# Designing a minibinder against a Pseudomonas DUF3077 protein

The target is a DUF3077 domain-containing protein from Pseudomonas.

Target sequence: MSKIVTEEPALFSVDPDTSFESALTHTSSLLHCASVTAQQAGDQLDGTSRALVISVMHLVDMARVMVDQAVDCLQPR

Starting binder sequence: SERAKRFIRRVLERVPLPDDAREALRLILESGNPIFIEIARAILRIYLAMRASGFGLDKNGKPVPAPNPPAYPELLLND

Predicted starting complex, target first:
Amino acid sequence: MSKIVTEEPALFSVDPDTSFESALTHTSSLLHCASVTAQQAGDQLDGTSRALVISVMHLVDMARVMVDQAVDCLQPR
Amino acid sequence: SERAKRFIRRVLERVPLPDDAREALRLILESGNPIFIEIARAILRIYLAMRASGFGLDKNGKPVPAPNPPAYPELLLND
């Protein structure tokens, strides 16, 4: 019983490398902070500078959604 | 750089992206600013890797399954 629960299936299917999932979750938090920072910086700019900073914000948000999706795929069901 | 600009243009031409991301990429290309262009390239490399794994975004930025993607990563990134 405990051998079956703790052996290869759990290691293989359920227990993602803690450092890998943690790295992705931390990355998602960093991307969120970057997006908020870019939005606040863009709100203080005008013209082309604002447009470029807000454009980066949108790309960062896209990357964050994709990282979150990858983390969701790692979650046990 | 010119390689990064070429990569971004190919992604714009061939890869489904959210509408906000497409406009952001066009603006970054038009600016010619190498810092923003390299940021865009890095983010797009992540996005293409995720599409190759079966995850994409619709035009509103919401997750959707990517269709059977072509083998993009090597050809797009190095071309």

Every structure and every effect on binding described here is a computed prediction, not a measurement.

## Design 1

Q: What consequence does the binder mutation Asp20Lys have for binding to the target?

A: Binding is predicted to become stronger. Position 20, in the binder's second helix, rests against target His58 with either side chain, while binder Ile43 loses its contact with target Val60. The contacts do not explain the gain, though lysine's longer chain or the change of charge may suit this spot. Lys20 is carried forward in the running best.

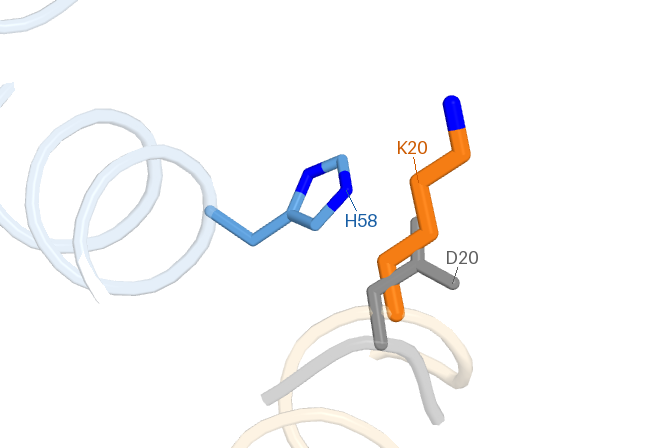
Asp20Lys beside target His58, with the old side chain in gray, the new one in orange and target residues in blue. These views use one predicted model apiece and draw its polar contacts as dashes; the text counts only contacts that most of the models share.

## Design 2

Q: If Ala21Phe/Ala24Leu were made, would binding suffer?

A: Yes, predicted binding would suffer badly. Both alanines sit in the binder's second helix, where Ala21 grazes target Leu59 and Met62, and Ala24 lies against target Ser55 and Leu59. With both enlarged, the binder can no longer be placed reliably. The helix probably lies too close to the target for this much bulk, though either mutation could be responsible.

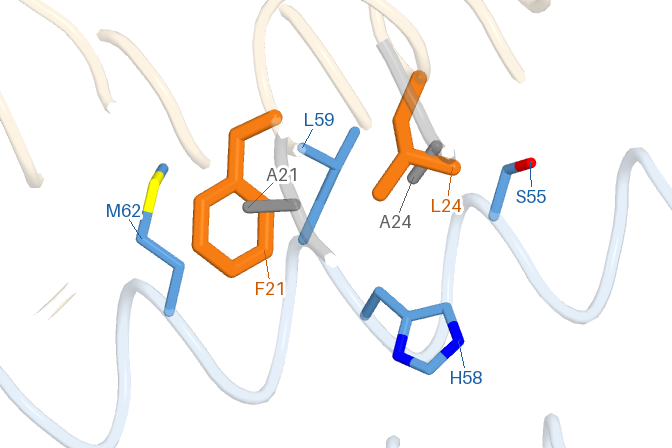
Ala21Phe/Ala24Leu with target Ser55, His58, Leu59 and Met62.

## Design 3

Q: Which better describes Tyr47Arg/Phe55Asn: a stronger binder than the running best, or a weaker one?

A: A far weaker one, by prediction. Tyr47, in the binder's third helix, covers target Met62 and Met66, and Phe55, in its first strand, meets target Gln69 and Cys73. The mutated binder has no dependable bound arrangement. Trading two aromatic rings for charged and polar groups plausibly removes important packing surface, but the two effects cannot be separated.

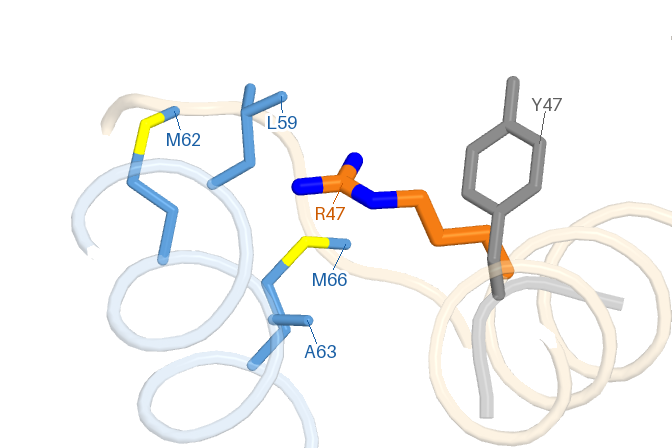
Tyr47Arg, with the old binder laid onto the new pose, beside target Leu59, Met62, Ala63 and Met66.

## Design 4

Q: What's the binding verdict on Phe36Asn/Ile43Arg?

A: Unfavorable: much weaker predicted binding. From the binder's third helix, Phe36 touches target Leu52 and Val56, and Ile43 touches target Leu59. After the change, the modelled complex is too uncertain to read. All three target partners are hydrophobic, so burying an amide and a charge against them would likely cost contact with water and offer little in return.

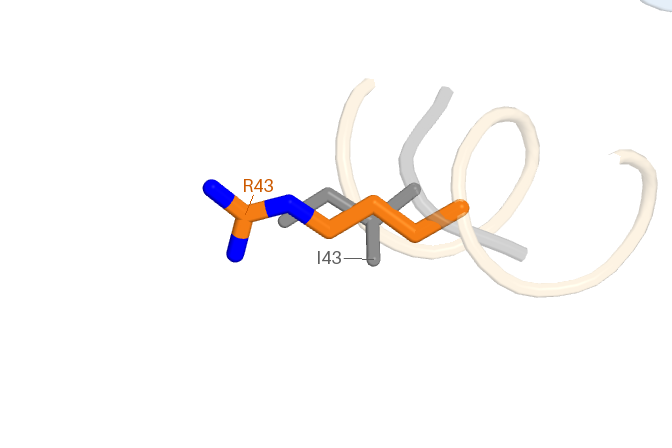
Ile43Arg, with the old binder laid onto the new pose and no target residue near enough to draw.

## Design 5

Q: What does Arg51Ala do to binding?

A: Computed binding becomes stronger. Arg51, in the binder's third helix, has no consistent target partner, and alanine only brushes target Met66. Elsewhere, binder Ala21, Phe36 and Ile39 gain contacts with target Met62, Val53 and Val56, respectively. Removing a long, charged side chain may let the whole binder settle more snugly. Ala51 joins Lys20 in the running best.

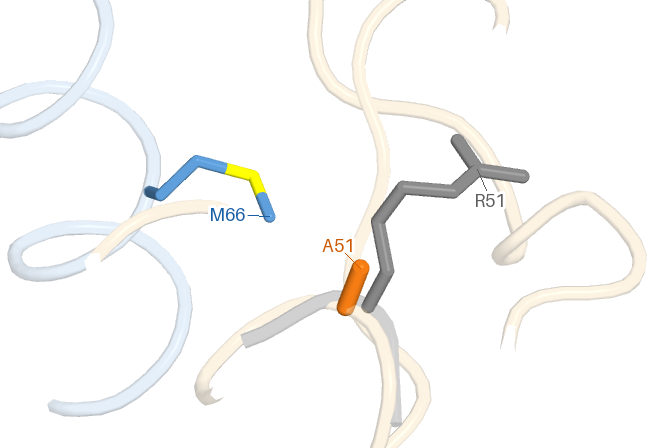
Arg51Ala near target Met66, with the old binder superimposed on the new pose.

## Design 6

Q: If Tyr47Gln were made, would binding suffer?

A: Yes, it is expected to suffer greatly. Glutamine keeps the tyrosine's contacts with target Met62 and Met66 and even adds a hydrogen bond to the backbone of Met62. Methionines pack well against aromatic rings, and a slim, polar amide apparently cannot replace that broad face. An extra hydrogen bond does not guarantee a better interface.

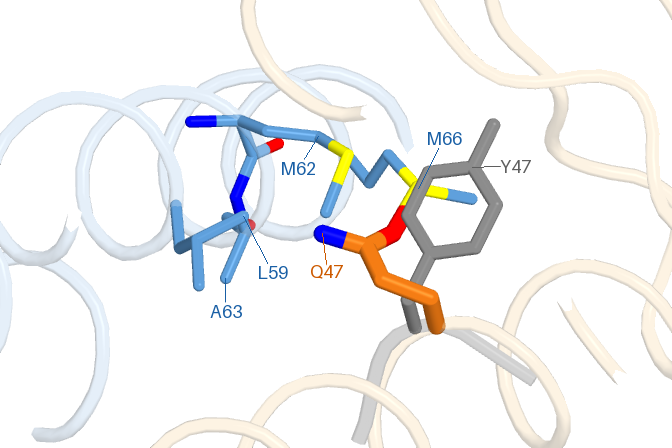
Tyr47Gln with target Leu59, Met62, Ala63 and Met66.

## Design 7

Q: Is Ala24Lys/Phe36Ala a stronger binder than the running best, or a weaker one?

A: A much weaker one, as modelled. In the running best, Ala24 sits against target Ser55 and Leu59, and Phe36 spans target Leu52, Val53 and Val56. No trustworthy placement emerges once both are changed. Lysine may crowd a tight spot while alanine leaves a hydrophobic patch uncovered, but neither mutation is tested alone.

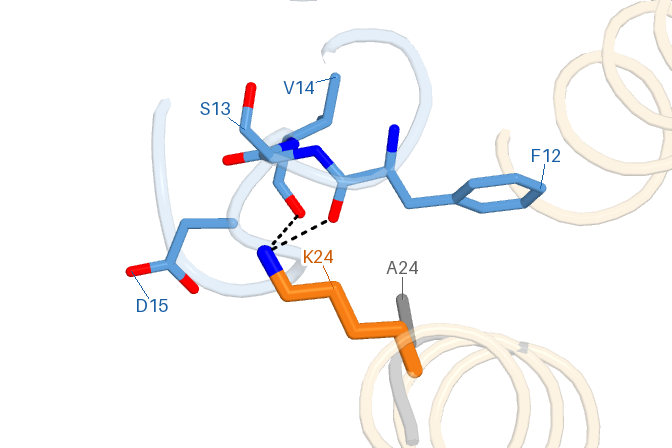
Ala24Lys, with the old binder laid onto the new pose, beside target Phe12, Ser13, Val14 and Asp15.

## Design 8

Q: What's the binding verdict on Tyr47Phe?

A: Unfavorable: weaker predicted binding. The ring still lies against target Met62 and Met66, but binder Phe55 loses the contact it makes with target Met66 in the running best. The penalty is smaller than with glutamine, which suggests that the ring does much of the work and that the hydroxyl adds something, perhaps by positioning nearby side chains.

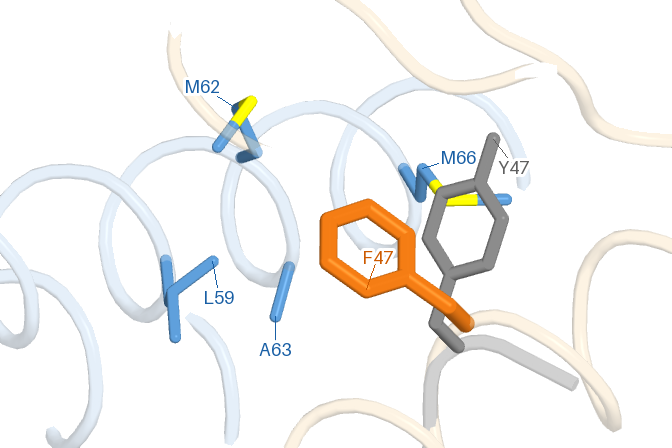
Tyr47Phe with target Leu59, Met62, Ala63 and Met66.

## Design 9

Q: What consequence does Ile28Leu have for binding?

A: Binding is predicted to weaken. Ile28, in the binder's second helix, rests on target Ser55. Leucine reaches target Leu52 and Val56 as well, and binder Ile43 regains target Val60, so the contacts alone do not explain the loss. Isoleucine branches closer to the backbone, and that shape may matter more here than reach.

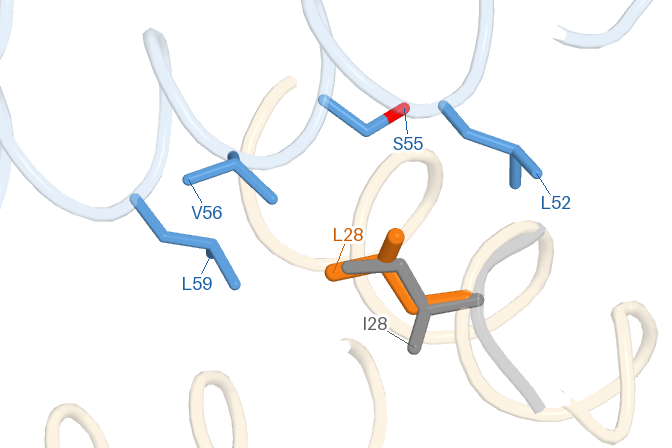
Ile28Leu with target Leu52, Ser55, Val56 and Leu59.

## Design 10

Q: If Ile28Val were made, would binding suffer?

A: Yes, computed binding would suffer. Valine branches like isoleucine but is one carbon smaller, and the packing against target Ser55 fades to glancing contact with that residue and target Leu52. Together with the leucine result, this suggests that the site favors both the length and the branching of isoleucine.

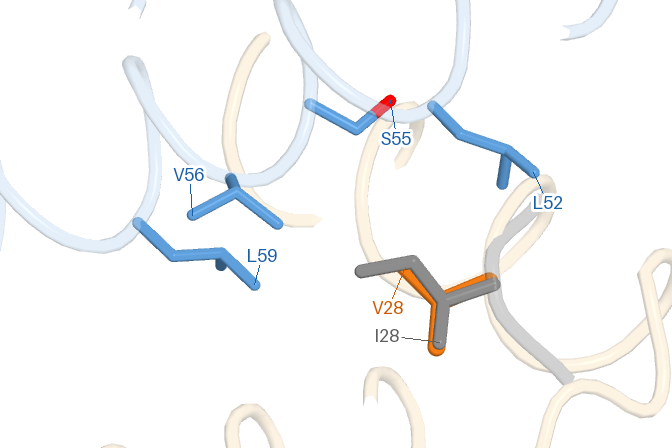
Ile28Val with target Leu52, Ser55, Val56 and Leu59.

## Design 11

Q: Which better describes Leu25Trp/Leu44Trp: stronger than the running best, or weaker?

A: Far weaker, by prediction. Leu25, in the binder's second helix, meets target Leu59, while Leu44, in its third, only skims target Met62. With two tryptophans, the binder's position on the target becomes uncertain. Such large rings may crowd the interface or disturb the packing between the binder's own helices, and either could be at fault.

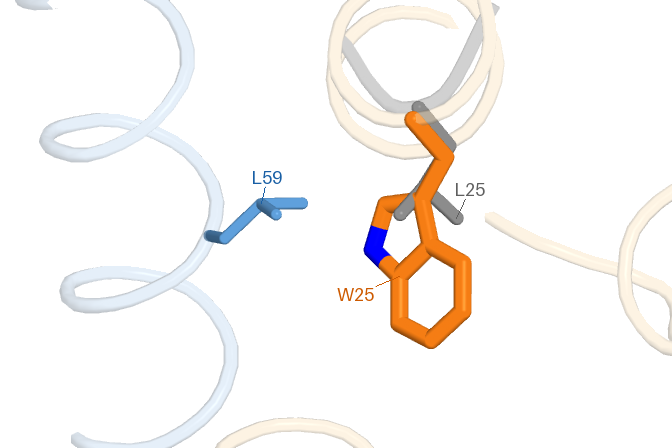
Leu25Trp with target Leu59.

## Design 12

Q: What's the binding verdict on Ala21Ile?

A: Unfavorable: binding is expected to weaken. Alanine contacts target Met62, and isoleucine adds target His58 and Leu59, while binder Ile46 picks up target Met66. However, binder Pro18, Ala24 and Phe36 lose target Met62, Leu59 and Val53, respectively. The larger side chain seems to act as a wedge, making its own contacts at the expense of others.

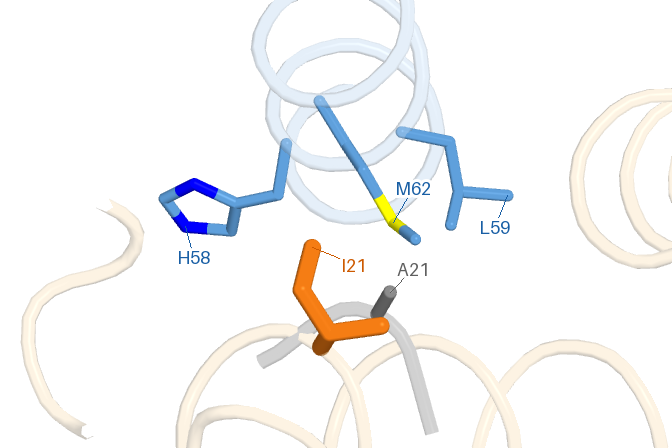
Ala21Ile with target His58, Leu59 and Met62.

## Design 13

Q: How does Ile28Tyr affect binding?

A: Predicted binding becomes much weaker. Isoleucine fits against target Ser55, whereas tyrosine yields no reliable complex from which to read contacts. A long ring with a polar tip is probably too much for a site where even leucine and valine fall short. The binder keeps Ile28.

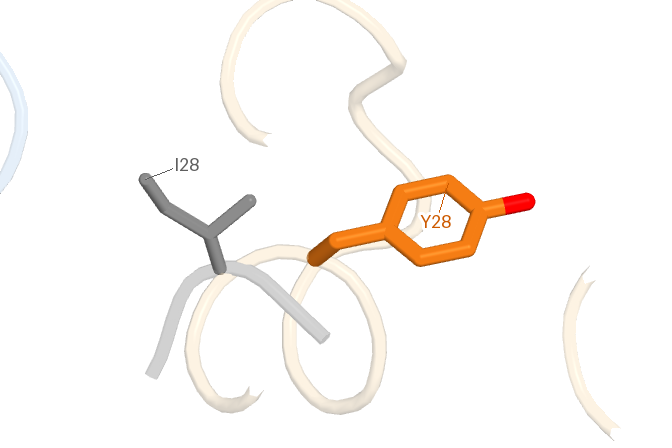
Ile28Tyr, with the old binder superimposed on the new pose and no target residue near enough to draw.

## Design 14

Q: If Leu57Tyr were made, would binding suffer?

A: Yes, modelled binding would suffer. Leu57, in the binder's first strand, nestles among target Met62, Val65 and Met66. Tyrosine keeps those partners and adds a hydrogen bond to the backbone of target Met62, so no lost contact accounts for the result. The compact, nonpolar leucine may simply fit this hydrophobic patch better.

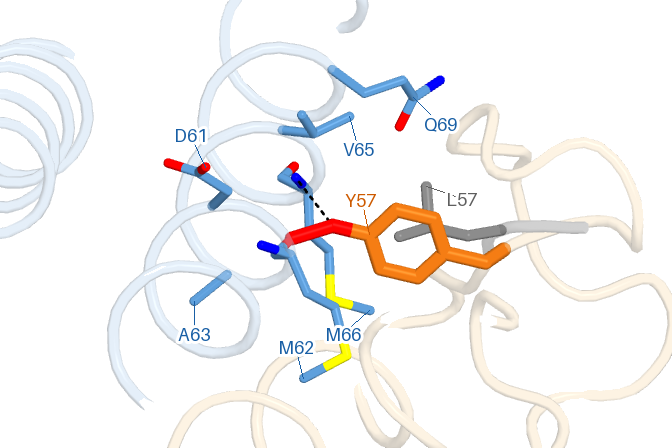
Leu57Tyr with target Asp61, Met62, Ala63, Val65, Met66 and Gln69.

## Design 15

Q: Does Leu25His/Phe55Met give a stronger binder than the running best, or a weaker one?

A: A far weaker one, as computed. Histidine still touches target Leu59, but puts a polar ring against a hydrocarbon. Methionine keeps target Gln69 and Cys73 and gives up the phenylalanine's contacts with target Met66 and Ala70.

Elsewhere, binder Ile28 gains target Leu59 and binder Ile46 gains target Met66, while binder Phe36, Ile39 and Leu57 lose target Val53, Val56 and Val65, respectively. Both mutations could contribute to this shift in packing.

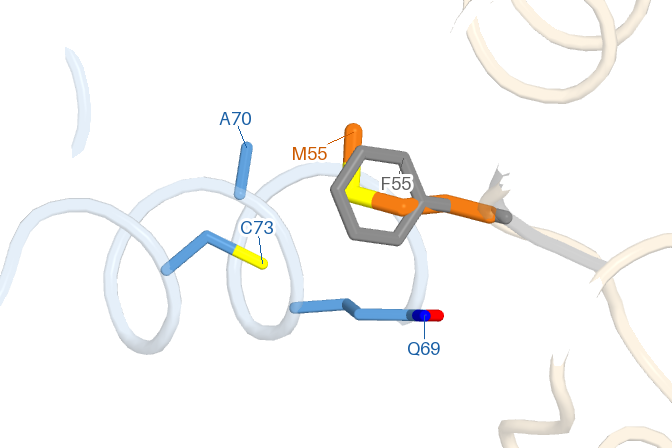
Phe55Met, with the old binder laid onto the new pose, beside target Gln69, Ala70 and Cys73.

## Design 16

Q: What's the binding verdict on Leu25Ile?

A: Unfavorable: much weaker predicted binding. Both isomers contact target Leu59, but with isoleucine, binder Phe36 loses target Val53 and binder Ile39 loses target Val56. The same losses appear in the design containing His25, which hints that the shape of Leu25 helps position the binder's third helix. Being hydrophobic is evidently not enough here.

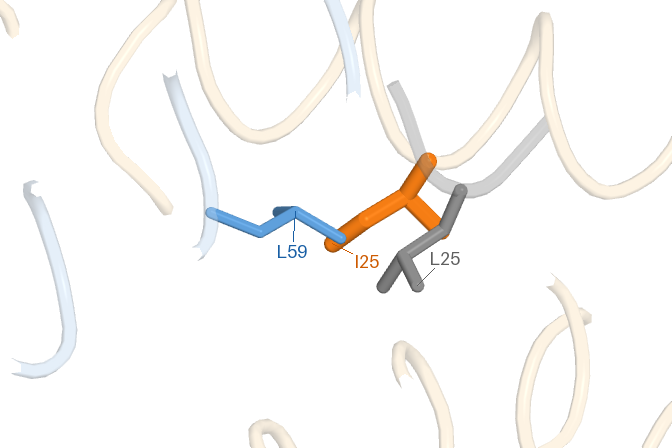
Leu25Ile with target Leu59.

## Design 17

Q: What consequence does Ala21Gly/Pro73Ala have for binding?

A: Binding is predicted to become much stronger. Where binder Ala21 presses on target Met62, glycine only grazes target Leu59 and Met62. Position 73, in the binder's fourth helix, has no lasting target contact before or after. Meanwhile, binder Leu17, Ile43 and Met50 gain target Met62, Val60 and Val67, respectively.

Glycine may allow a closer approach, in keeping with the poorer results for larger residues at position 21. Replacing proline may also steady the fourth helix, so neither mutation can take the credit alone. Both are carried forward.

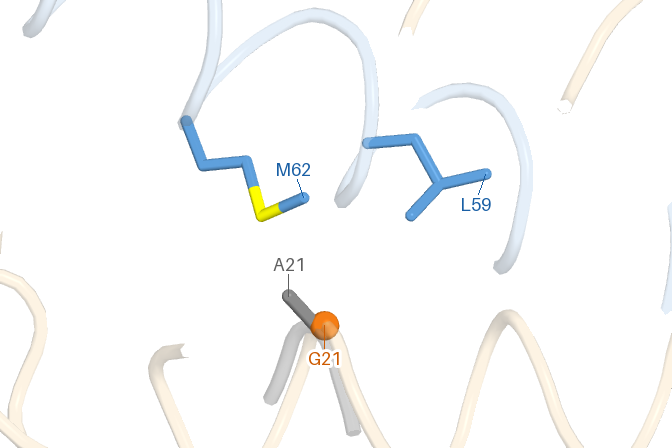
Ala21Gly with target Leu59 and Met62.

## What this target wants from a binder

The best design overall is Design 17, which carries Asp20Lys/Ala21Gly/Arg51Ala/Pro73Ala. It is predicted to bind far better than the starting binder, and its interface is modelled with confidence.

Final binder sequence: SERAKRFIRRVLERVPLPDKGREALRLILESGNPIFIEIARAILRIYLAMAASGFGLDKNGKPVPAPNPPAYAELLLND

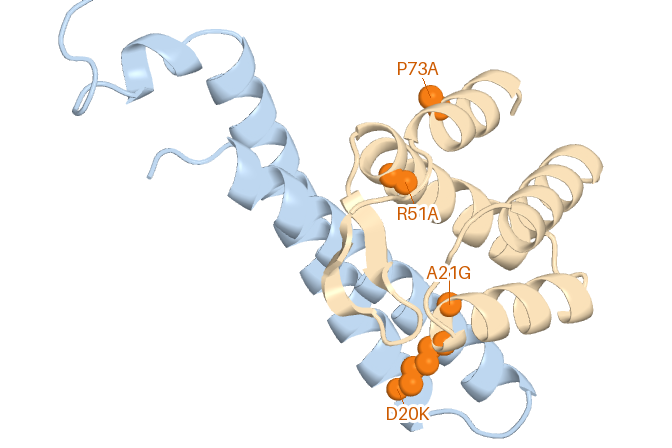
The whole final complex, with the target in pale blue, the binder in pale orange and the side chains that differ from the start as orange spheres.

The predictions favor a closely fitted, mostly hydrophobic surface along the target's helical stretch from Leu52 to Cys73. At one end, binder Phe36, Ile39 and Ile43 together cover target Leu52, Val53, Val56, Leu59 and Val60. In the middle, binder Leu17, Pro18, Tyr47, Met50 and Leu57 gather around target Met62 and Met66, with tyrosine preferred at 47 and leucine at 57. At the other end, binder Phe55 spans target Met66, Gln69, Ala70 and Cys73, and the backbone of binder Gly56 forms a hydrogen bond to target Gln69. The support for keeping Phe36, Ile43 and Phe55 comes from their contacts and from paired mutations only.

Along the binder's second helix, the predictions favor small residues at 21 and 24, although 24 is only ever changed in pairs, and specific shapes nearby: leucine at 25 and isoleucine at 28. They also prefer lysine to aspartate at binder position 20, and alanine to arginine at 51.

The changes to avoid, on this evidence, are extra bulk where the second helix meets the target and polar or charged replacements within the hydrophobic face. Even a swap between isomers can be costly, and an added contact or hydrogen bond does not by itself mean stronger predicted binding.